# Fitting a minibinder to an acidic face of a DsbA protein

A surface that mixes acidic side chains with exposed hydrocarbon poses an awkward problem. Nonpolar groups benefit from being covered, while the carboxylates beside them are costly to take out of water unless they find a polar partner. The largely helical site considered here, on a DsbA family protein from Streptomyces, has just this mixture.

Target sequence: MSDSSPGPSAPVLDVWCELQCPDCHAALDDVRALRARYGDRLEVRLRHFPLEKHKHAFAAAQAAEEAFAQGRGWPYVEAVLDRVADLDRRGEPLLVEVARELGIDAEEVDTALVDGRHILIVDADQAEGKAIGVTGTPTYVIDGERLDGGRSQEGLRERVEEIADRLSAGQGD

Starting minibinder, 66 residues: MEKSEEEIIREALREASKKRFKERGEPKRFARVASEEYLKELYKKQSKYLTKRQREFFIKIAKENQ

Modelled complex:
């Protein structure tokens, strides 16, 4: 029996990231390639790590969570990171505008920036990141192995692929 | 006795968490969200990141629920 519906046991790559970080913007090429290569055989999950020095990062994380809830999270993250200078200048209005441009329910995003519905998720990510040693963004975690990354780290995608392939072949452990 | 701003914000965050669980589910990665101790720690860490709009919203809903 072929099971074309992936189970919840697919390996998870956590990408610790925040949406005002230029290095996270540079990392999108690797994230895009990994998502394309593995499809549902690897869950690529955004883990929020807003940095204190970026005044809109916490709000952007909340907006991204709403975009993920509406099924358009990665397109939203990519669009916001493409406009990081605009985010710095404009703040929350930009976050709502990007949602509208992508066909995301922009009024729901604006509401989510106010009513606190995503604050606990963003804080829990940040707290867990600190607890496991994340000190900057981007940082990749797969199978408990932390891979500190940036747009220039050679071999990072290959290392993630090596681990993901091992985990997929790890039946019987 | 009138509630402090901290108590108001913590209660609002607790209610927002409950709504999210009911409407959208929570990611499996959150095991301790919404405990009283967690919310006190959250307030100490994140109160400076709450926007003016969020603070005003939380205070408004606290008054409406009294």
């Amino acid at each position: 029996m072929s099971d074309s519906s992936p189970g919840p046991s697919a390996p998870v790559l956590d990408v610790w990231c925040e949406l005002q970080c230029p290095d996270c913007h540079a990392a999108l090429d690797d994230v895009r390639a990994l998502r394309a290569r593995y499809g549902d055989r690897l869950e690529v999950r955004l883990r929020h790590f807003p940095l204190e020095k970026h005044k809109h990062a916490f709000a952007a994380a909340q907006a991204a969570e709403e975009a993920f809830a509406q099924g358009r999270g990665w397109p939203y993250v990519e669009a916001v990171l493409d406009r990081v200078a605009d985010l710095d200048r404009r703040g929350e209005p930009l976050l709502v505008e990007v949602a509208r441009e992508l066909g995301i329910d922009a009024e729901e995003v604006d509401t989510a920036l106010v009513d606190g519905r995503h604050i606990l998720i963003v804080d829990a990510d940040q707290a867990e990141g600190k607890a496991i040693g994340v000190t900057g963004t981007p940082t990749y975690v797969i199978d408990g192995e932390r891979l500190d990354g940036g747009r220039s780290q050679e071999g990072l995608r290959e290392r993630v692929e090596e681990i993901a392939d091992r985990l997929s072949a790890g039946q019987g452990d | 006795m009138e509630k402090s701003e901290e108590e108001i914000i913590r209660e609002a965050l607790r209610e927002a968490s409950k709504k999210r669980f009911k409407e959208r589910g929570e990611p499996k990665r959150f095991a301790r969200v919404a405990s009283e101790e967690y919310l006190k720690e959250l307030y100490k860490k994140q109160s400076k990141y709450l926007t003016k709009r969020q603070r005003e919203f939380f205070i408004k809903i606290a008054k409406e629920n009294q």

A script chose the replacements, making each in the binder that was the best design so far. Every structure and binding outcome below was predicted by computer, and none was measured.

## 1. R24K

In helix 1 of the starting binder, R24 formed a salt bridge with target E66 and lay near the like charge of target R117. With lysine there, the design was an equally good predicted binder, and the starting sequence was kept.

K24 had no consistent target contact. Losing an attraction and a repulsion together may have left the balance unchanged.

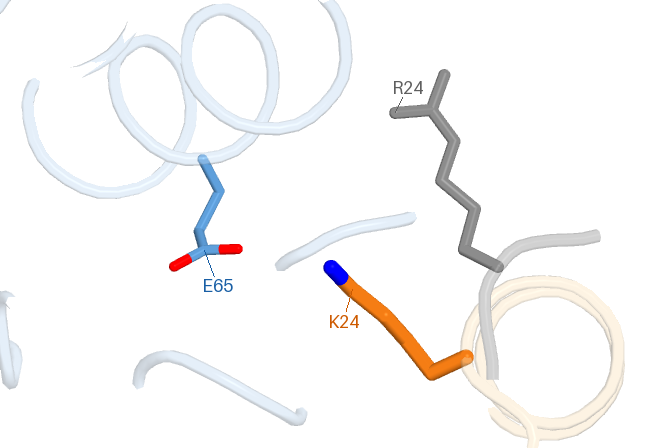
R24K near target E65, with the old binder laid onto the new pose, the old side chain in gray, the new one in orange and the target residue in blue. These views use one predicted model apiece and draw its polar contacts as dashes; the text counts only contacts that most of the models share.

## 2. A31E

Glutamate replaced binder A31, a helix 2 residue with no lasting contact to the target. The result was a far better predicted binder and became the best design so far.

E31 did not engage the target either. Elsewhere, binder R20 now rested against target A69 and H118, and binder F21 against target L120, while binder Q46 lost its hydrogen bond to target Q126. The glutamate may have helped indirectly by changing how the helices sat, but the contacts do not show how.

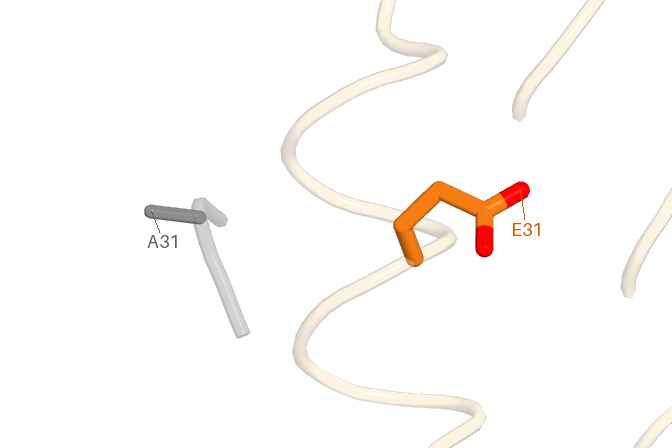
A31E, with the old binder laid onto the new pose and no target residue near enough to draw.

## 3. F21D

Binder F21, in helix 1, lay against target L120 and I121 before its replacement by aspartate. This made a far poorer predicted binder, so phenylalanine stayed.

D21 held neither contact, and binder R20 and R24 came away from target A69 and I121, respectively. A short, charged side chain was probably a poor cover for this nonpolar patch.

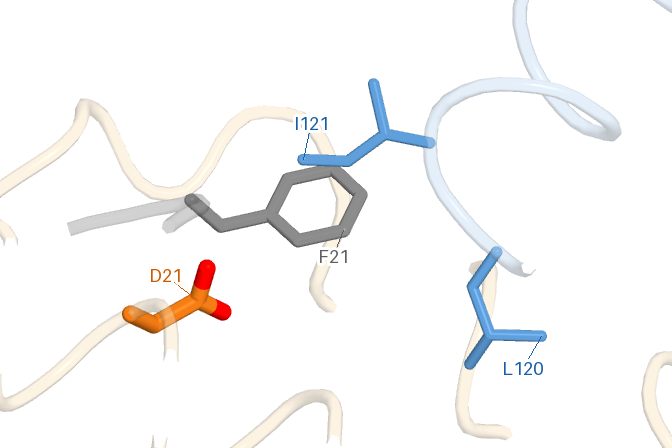
F21D beside target L120 and I121.

## 4. R24Y

In the best design so far, binder R24 paired with target E65, touched I121 and sat near the positive R47. Replacing it with tyrosine gave a much poorer predicted binder, which was discarded.

Y24 hydrogen-bonded to target E66 and R117 and leaned on A69 and H118. However, binder F21 lost target L120, binder R20 lost target A69, and binder R29 lost its salt bridge to target E128. The ring seems to have gained its contacts at the expense of more useful ones.

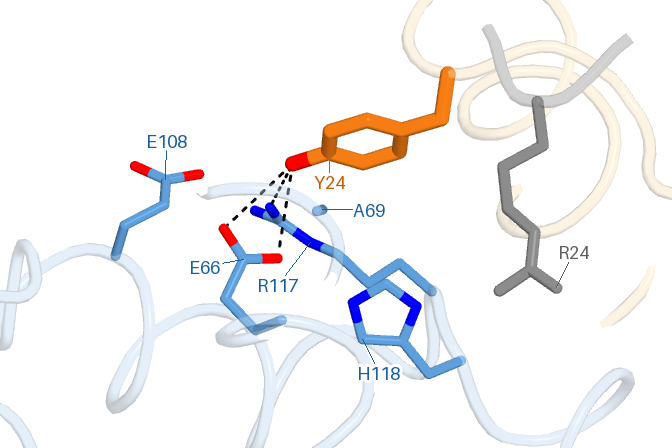
R24Y among target E66, A69, R117 and H118, with the old binder laid onto the new pose.

## 5. K45H

Histidine took the place of binder K45, which formed a salt bridge from helix 3 to target D123. Predicted binding was essentially unchanged, and lysine was retained.

H45 found no regular partner on the target. The salt bridge apparently added little, as is common when water competes for both charges.

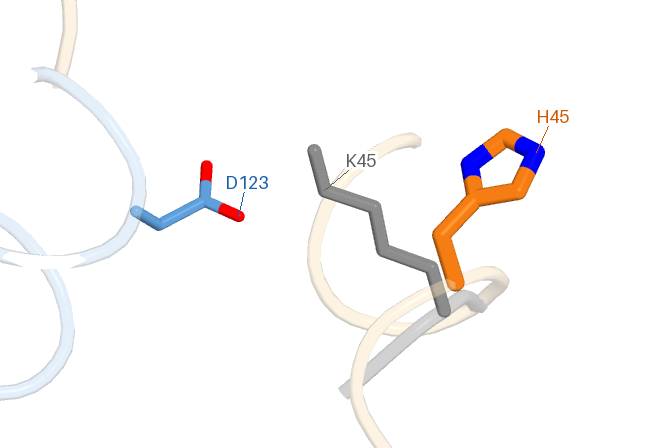
K45H beside target D123.

## 6. S17F

The small S17 in binder helix 1, which touched target L120, was changed to phenylalanine. A far poorer predicted binder resulted, and the replacement was dropped.

F17 reached both I119 and L120 on the target, while binder R32 lost its salt bridge to target E128. Although a ring suits nonpolar neighbors, its bulk may have kept the rest of the binder from seating well.

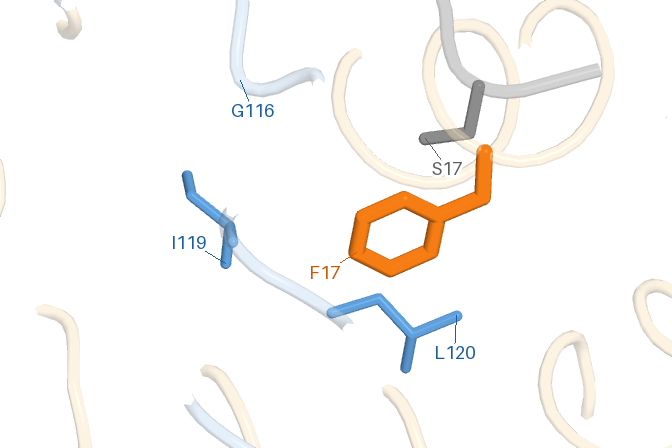
S17F near target G116, I119 and L120, with the old binder laid onto the new pose.

## 7. F21K

This design put lysine in place of binder F21, the ring covering target L120 and I121. It was a much poorer predicted binder and was not kept.

K21 made no persistent contact, and binder R20 and R24 again lost target A69 and I121. Since either charge was costly here, the likely cause was the loss of nonpolar packing.

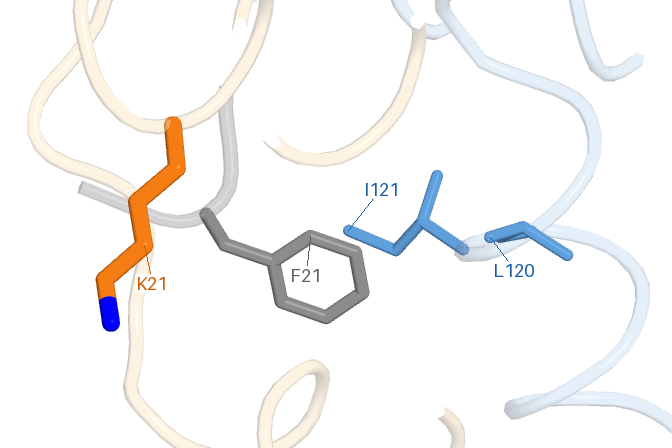
F21K beside target L120 and I121.

## 8. R20Y

From helix 1, binder R20 formed a salt bridge with target E65 and lay along A69, H118 and I121. Tyrosine in its place made neither a better nor a poorer predicted binder, so arginine remained.

Y20 hydrogen-bonded to target R117 and rested against R117 and H118. These interactions plausibly made up for those given away.

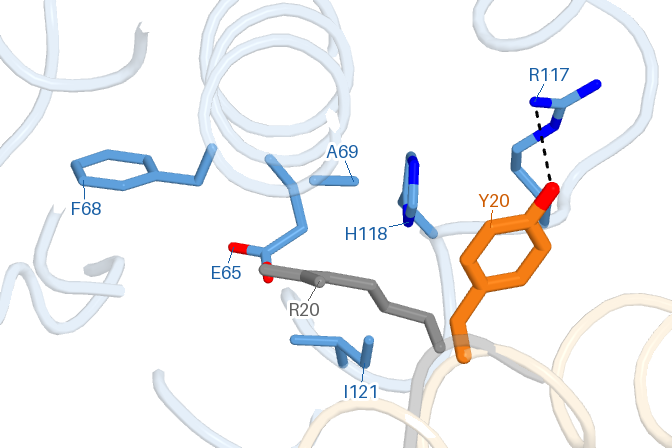
R20Y among target E65, A69, R117, H118 and I121.

## 9. L42F

Binder L42, in helix 3, contacted target I119 and D123 and was replaced by phenylalanine. The design was a better predicted binder and became the best so far, carrying A31E/L42F.

F42 kept both contacts and added target L120. Binder Q46 regained its hydrogen bond to target Q126, although binder Y38 left target L120 and binder K45 lost its salt bridge to target D123. The larger side chain probably covered the nonpolar patch more fully.

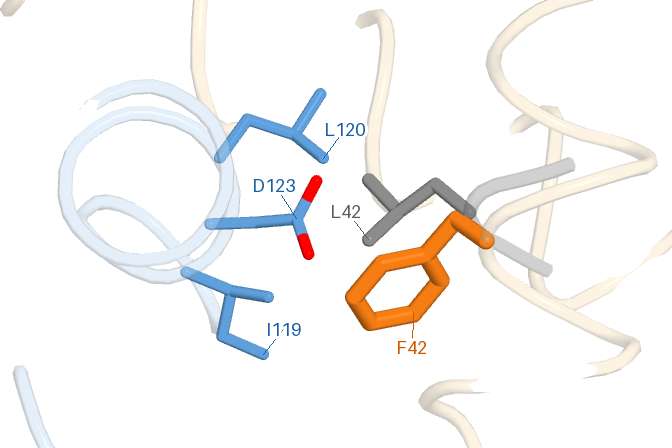
L42F beside target I119, L120 and D123.

## 10. F42N

Asparagine then replaced binder F42, which spanned target I119, L120 and D123. This was a far poorer predicted binder, and F42 was carried forward.

N42 had no stable hold on the target, and the hydrogen bond between binder Q46 and target Q126 disappeared. Binder K45 recovered its salt bridge to target D123, evidently without making up the loss. The order of phenylalanine, leucine and asparagine suggests that this position rewarded nonpolar bulk.

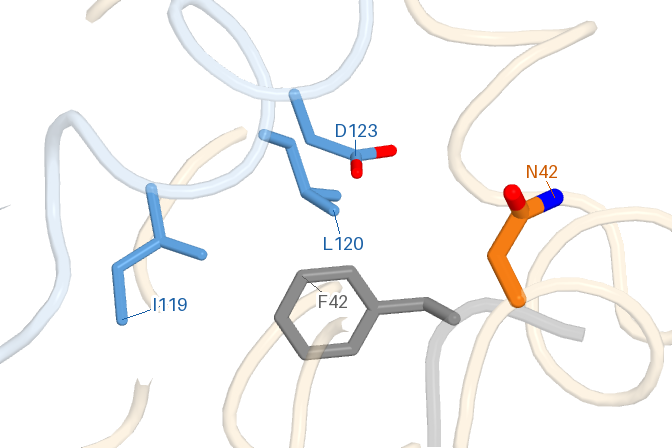
F42N beside target I119, L120 and D123.

## 11. F57A

In binder helix 4, F57 lay over target V114 and D115. Trimming it to alanine produced a comparable predicted binder, leaving the best design so far unchanged.

A57 only grazed target V114. The ring therefore seems to have contributed little, despite sitting in the interface.

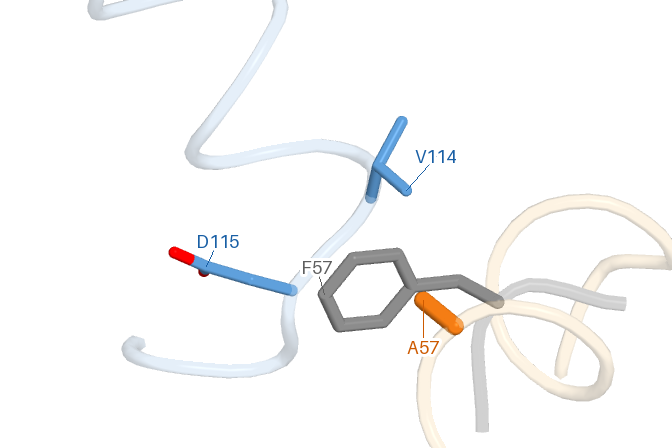
F57A beside target V114 and D115.

## 12. R20Y with F42 present

Tyrosine again replaced binder R20, which still paired with target E65 and touched A69, H118 and I121. Predicted binding stayed about level, and arginine was kept.

As before, Y20 settled against target R117 and H118, with a hydrogen bond to R117. The same even trade appeared to operate with either leucine or phenylalanine at binder position 42.

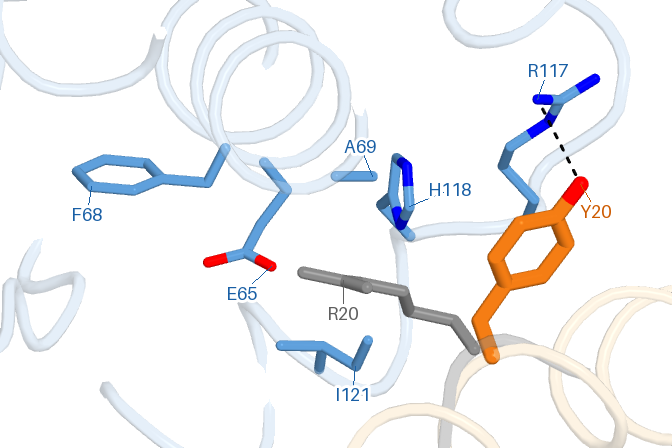
R20Y near target E65, A69, R117, H118 and I121.

## 13. S17Q

Binder S17, in contact with target L120, was lengthened to glutamine. The design proved a much poorer predicted binder and was set aside.

Q17 still touched target L120, but binder F21, one helical turn away, lost both L120 and I121. Binder R20 also lost target A69. With polar glutamine and aromatic phenylalanine both costly, size looks like the shared problem.

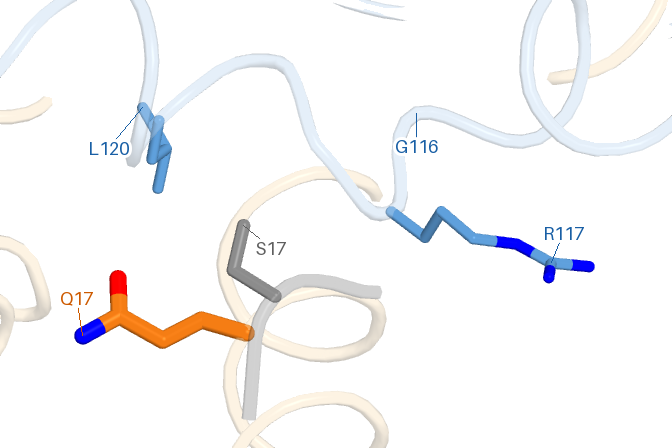
S17Q near target G116, R117 and L120.

## 14. F57L

Leucine was substituted for binder F57, the ring on target V114 and D115. The two designs were similar predicted binders, so phenylalanine stayed.

L57 preserved both contacts. Together with the alanine result, this suggests that side chain size mattered little here.

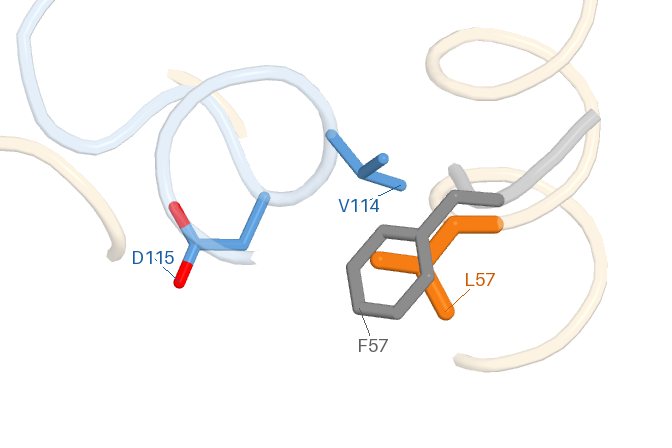
F57L beside target V114 and D115.

## 15. Q54Y

Binder Q54, in helix 4, hydrogen-bonded to target Q62 and the backbone of L113, while nestling against L113 and V114. Tyrosine here gave a poorer predicted binder and was not adopted.

Y54 made the same set of contacts, though binder L13 lost touch with target L120. The local contacts do not explain the decline, but accommodating the ring may have shifted the binder.

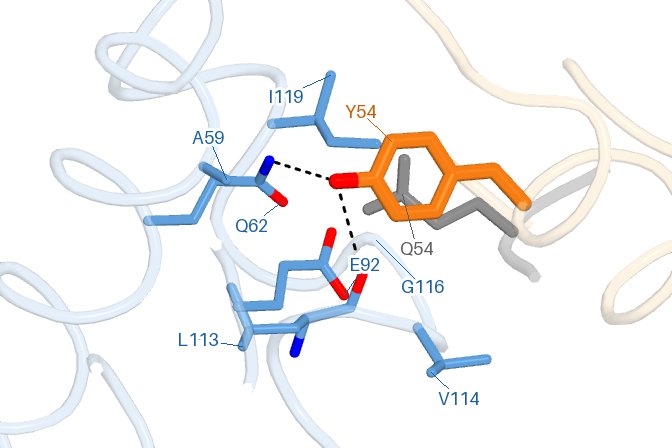
Q54Y among target Q62, L113, V114 and their neighbors.

## 16. Y49L

Y49 in binder helix 3, which leaned on the target's F58, became leucine. The outcome was an equivalent predicted binder, and tyrosine was retained.

L49 met the same target ring, so an aliphatic surface seemed to serve as well as an aromatic one.

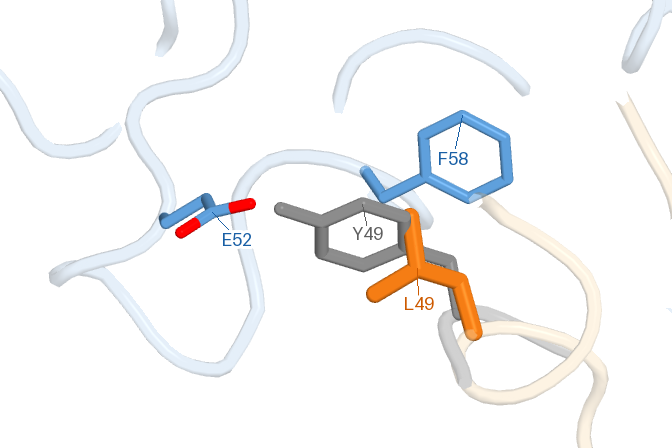
Y49L near target E52 and F58.

## 17. S47G

Glycine replaced binder S47, a helix 3 residue without a regular target partner. Predicted binding hardly moved, and serine stayed.

G47 likewise made no lasting contact. Glycine tends to destabilize helices, but no such cost was evident in this comparison.

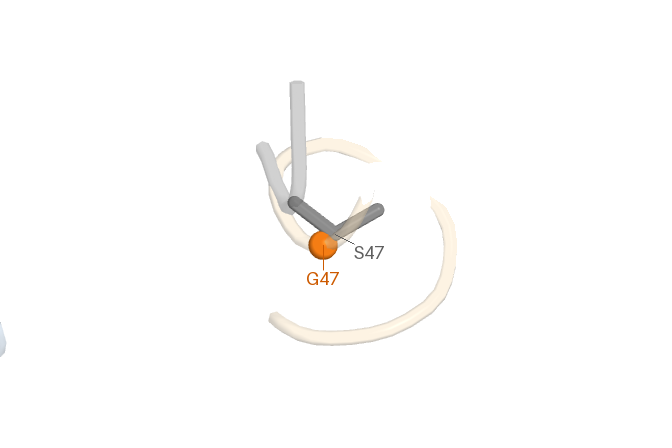
S47G, with no target residue near enough to draw.

## 18. T51Y

Binder T51, in the loop between helices 3 and 4, only brushed target E92 and L113. Changing it to tyrosine yielded a far poorer predicted binder, which was rejected.

Y51 pressed against target A59 and E92, while binder L13 lost target L120. Extra bulk in the loop may have tilted helix 1 away from its preferred position.

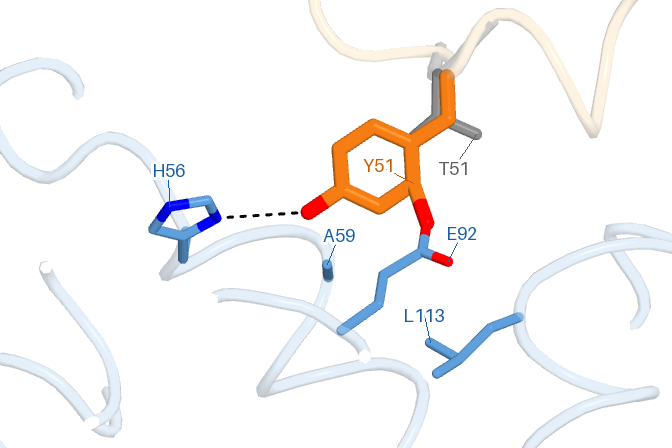
T51Y among target H56, A59, E92 and L113.

## What this target wants from a binder

The best design overall was design 9, carrying A31E/L42F. It was a far better predicted binder than the start, and its interface was modelled with confidence.

Final sequence: MEKSEEEIIREALREASKKRFKERGEPKRFERVASEEYLKEFYKKQSKYLTKRQREFFIKIAKENQ

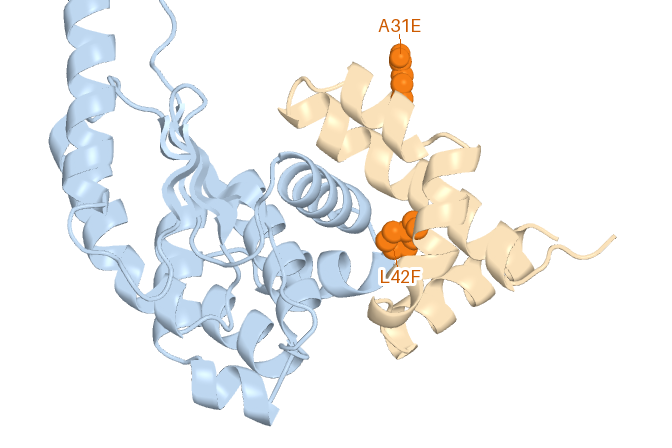
The whole final complex, with the target in pale blue, the binder in pale orange and the A31E/L42F side chains as orange spheres.

Above all, the predictions favor nonpolar cover for target I119, L120 and I121. Phenylalanines at binder positions 21 and 42 supplied it, alongside a small residue at position 17. They also favor glutamate over alanine at binder position 31, although that benefit appeared to be indirect.

Around this core, the modelled binder met target acids with arginines: R20 and R24 paired with target E65, R29 with D125 and E128, R32 with E128, and R53 with E92 and D110. Binder Q46 and Q54 added hydrogen bonds. Of these positions, only 20, 24 and 54 were varied. Position 20 accepted tyrosine, position 24 seemed to prefer a flexible, positive side chain, and position 54 did better with glutamine than with tyrosine. Binder positions 45, 47, 49 and 57 tolerated the replacements tried.

The predictions argue against charge at binder position 21, a small polar residue at 42, bulk at 17, and tyrosine at 24, 51 or 54. Several of those larger side chains gained contacts of their own while others were lost elsewhere. The favored designs added nonpolar surface where it fitted and kept the binder seated on the patch around target L120.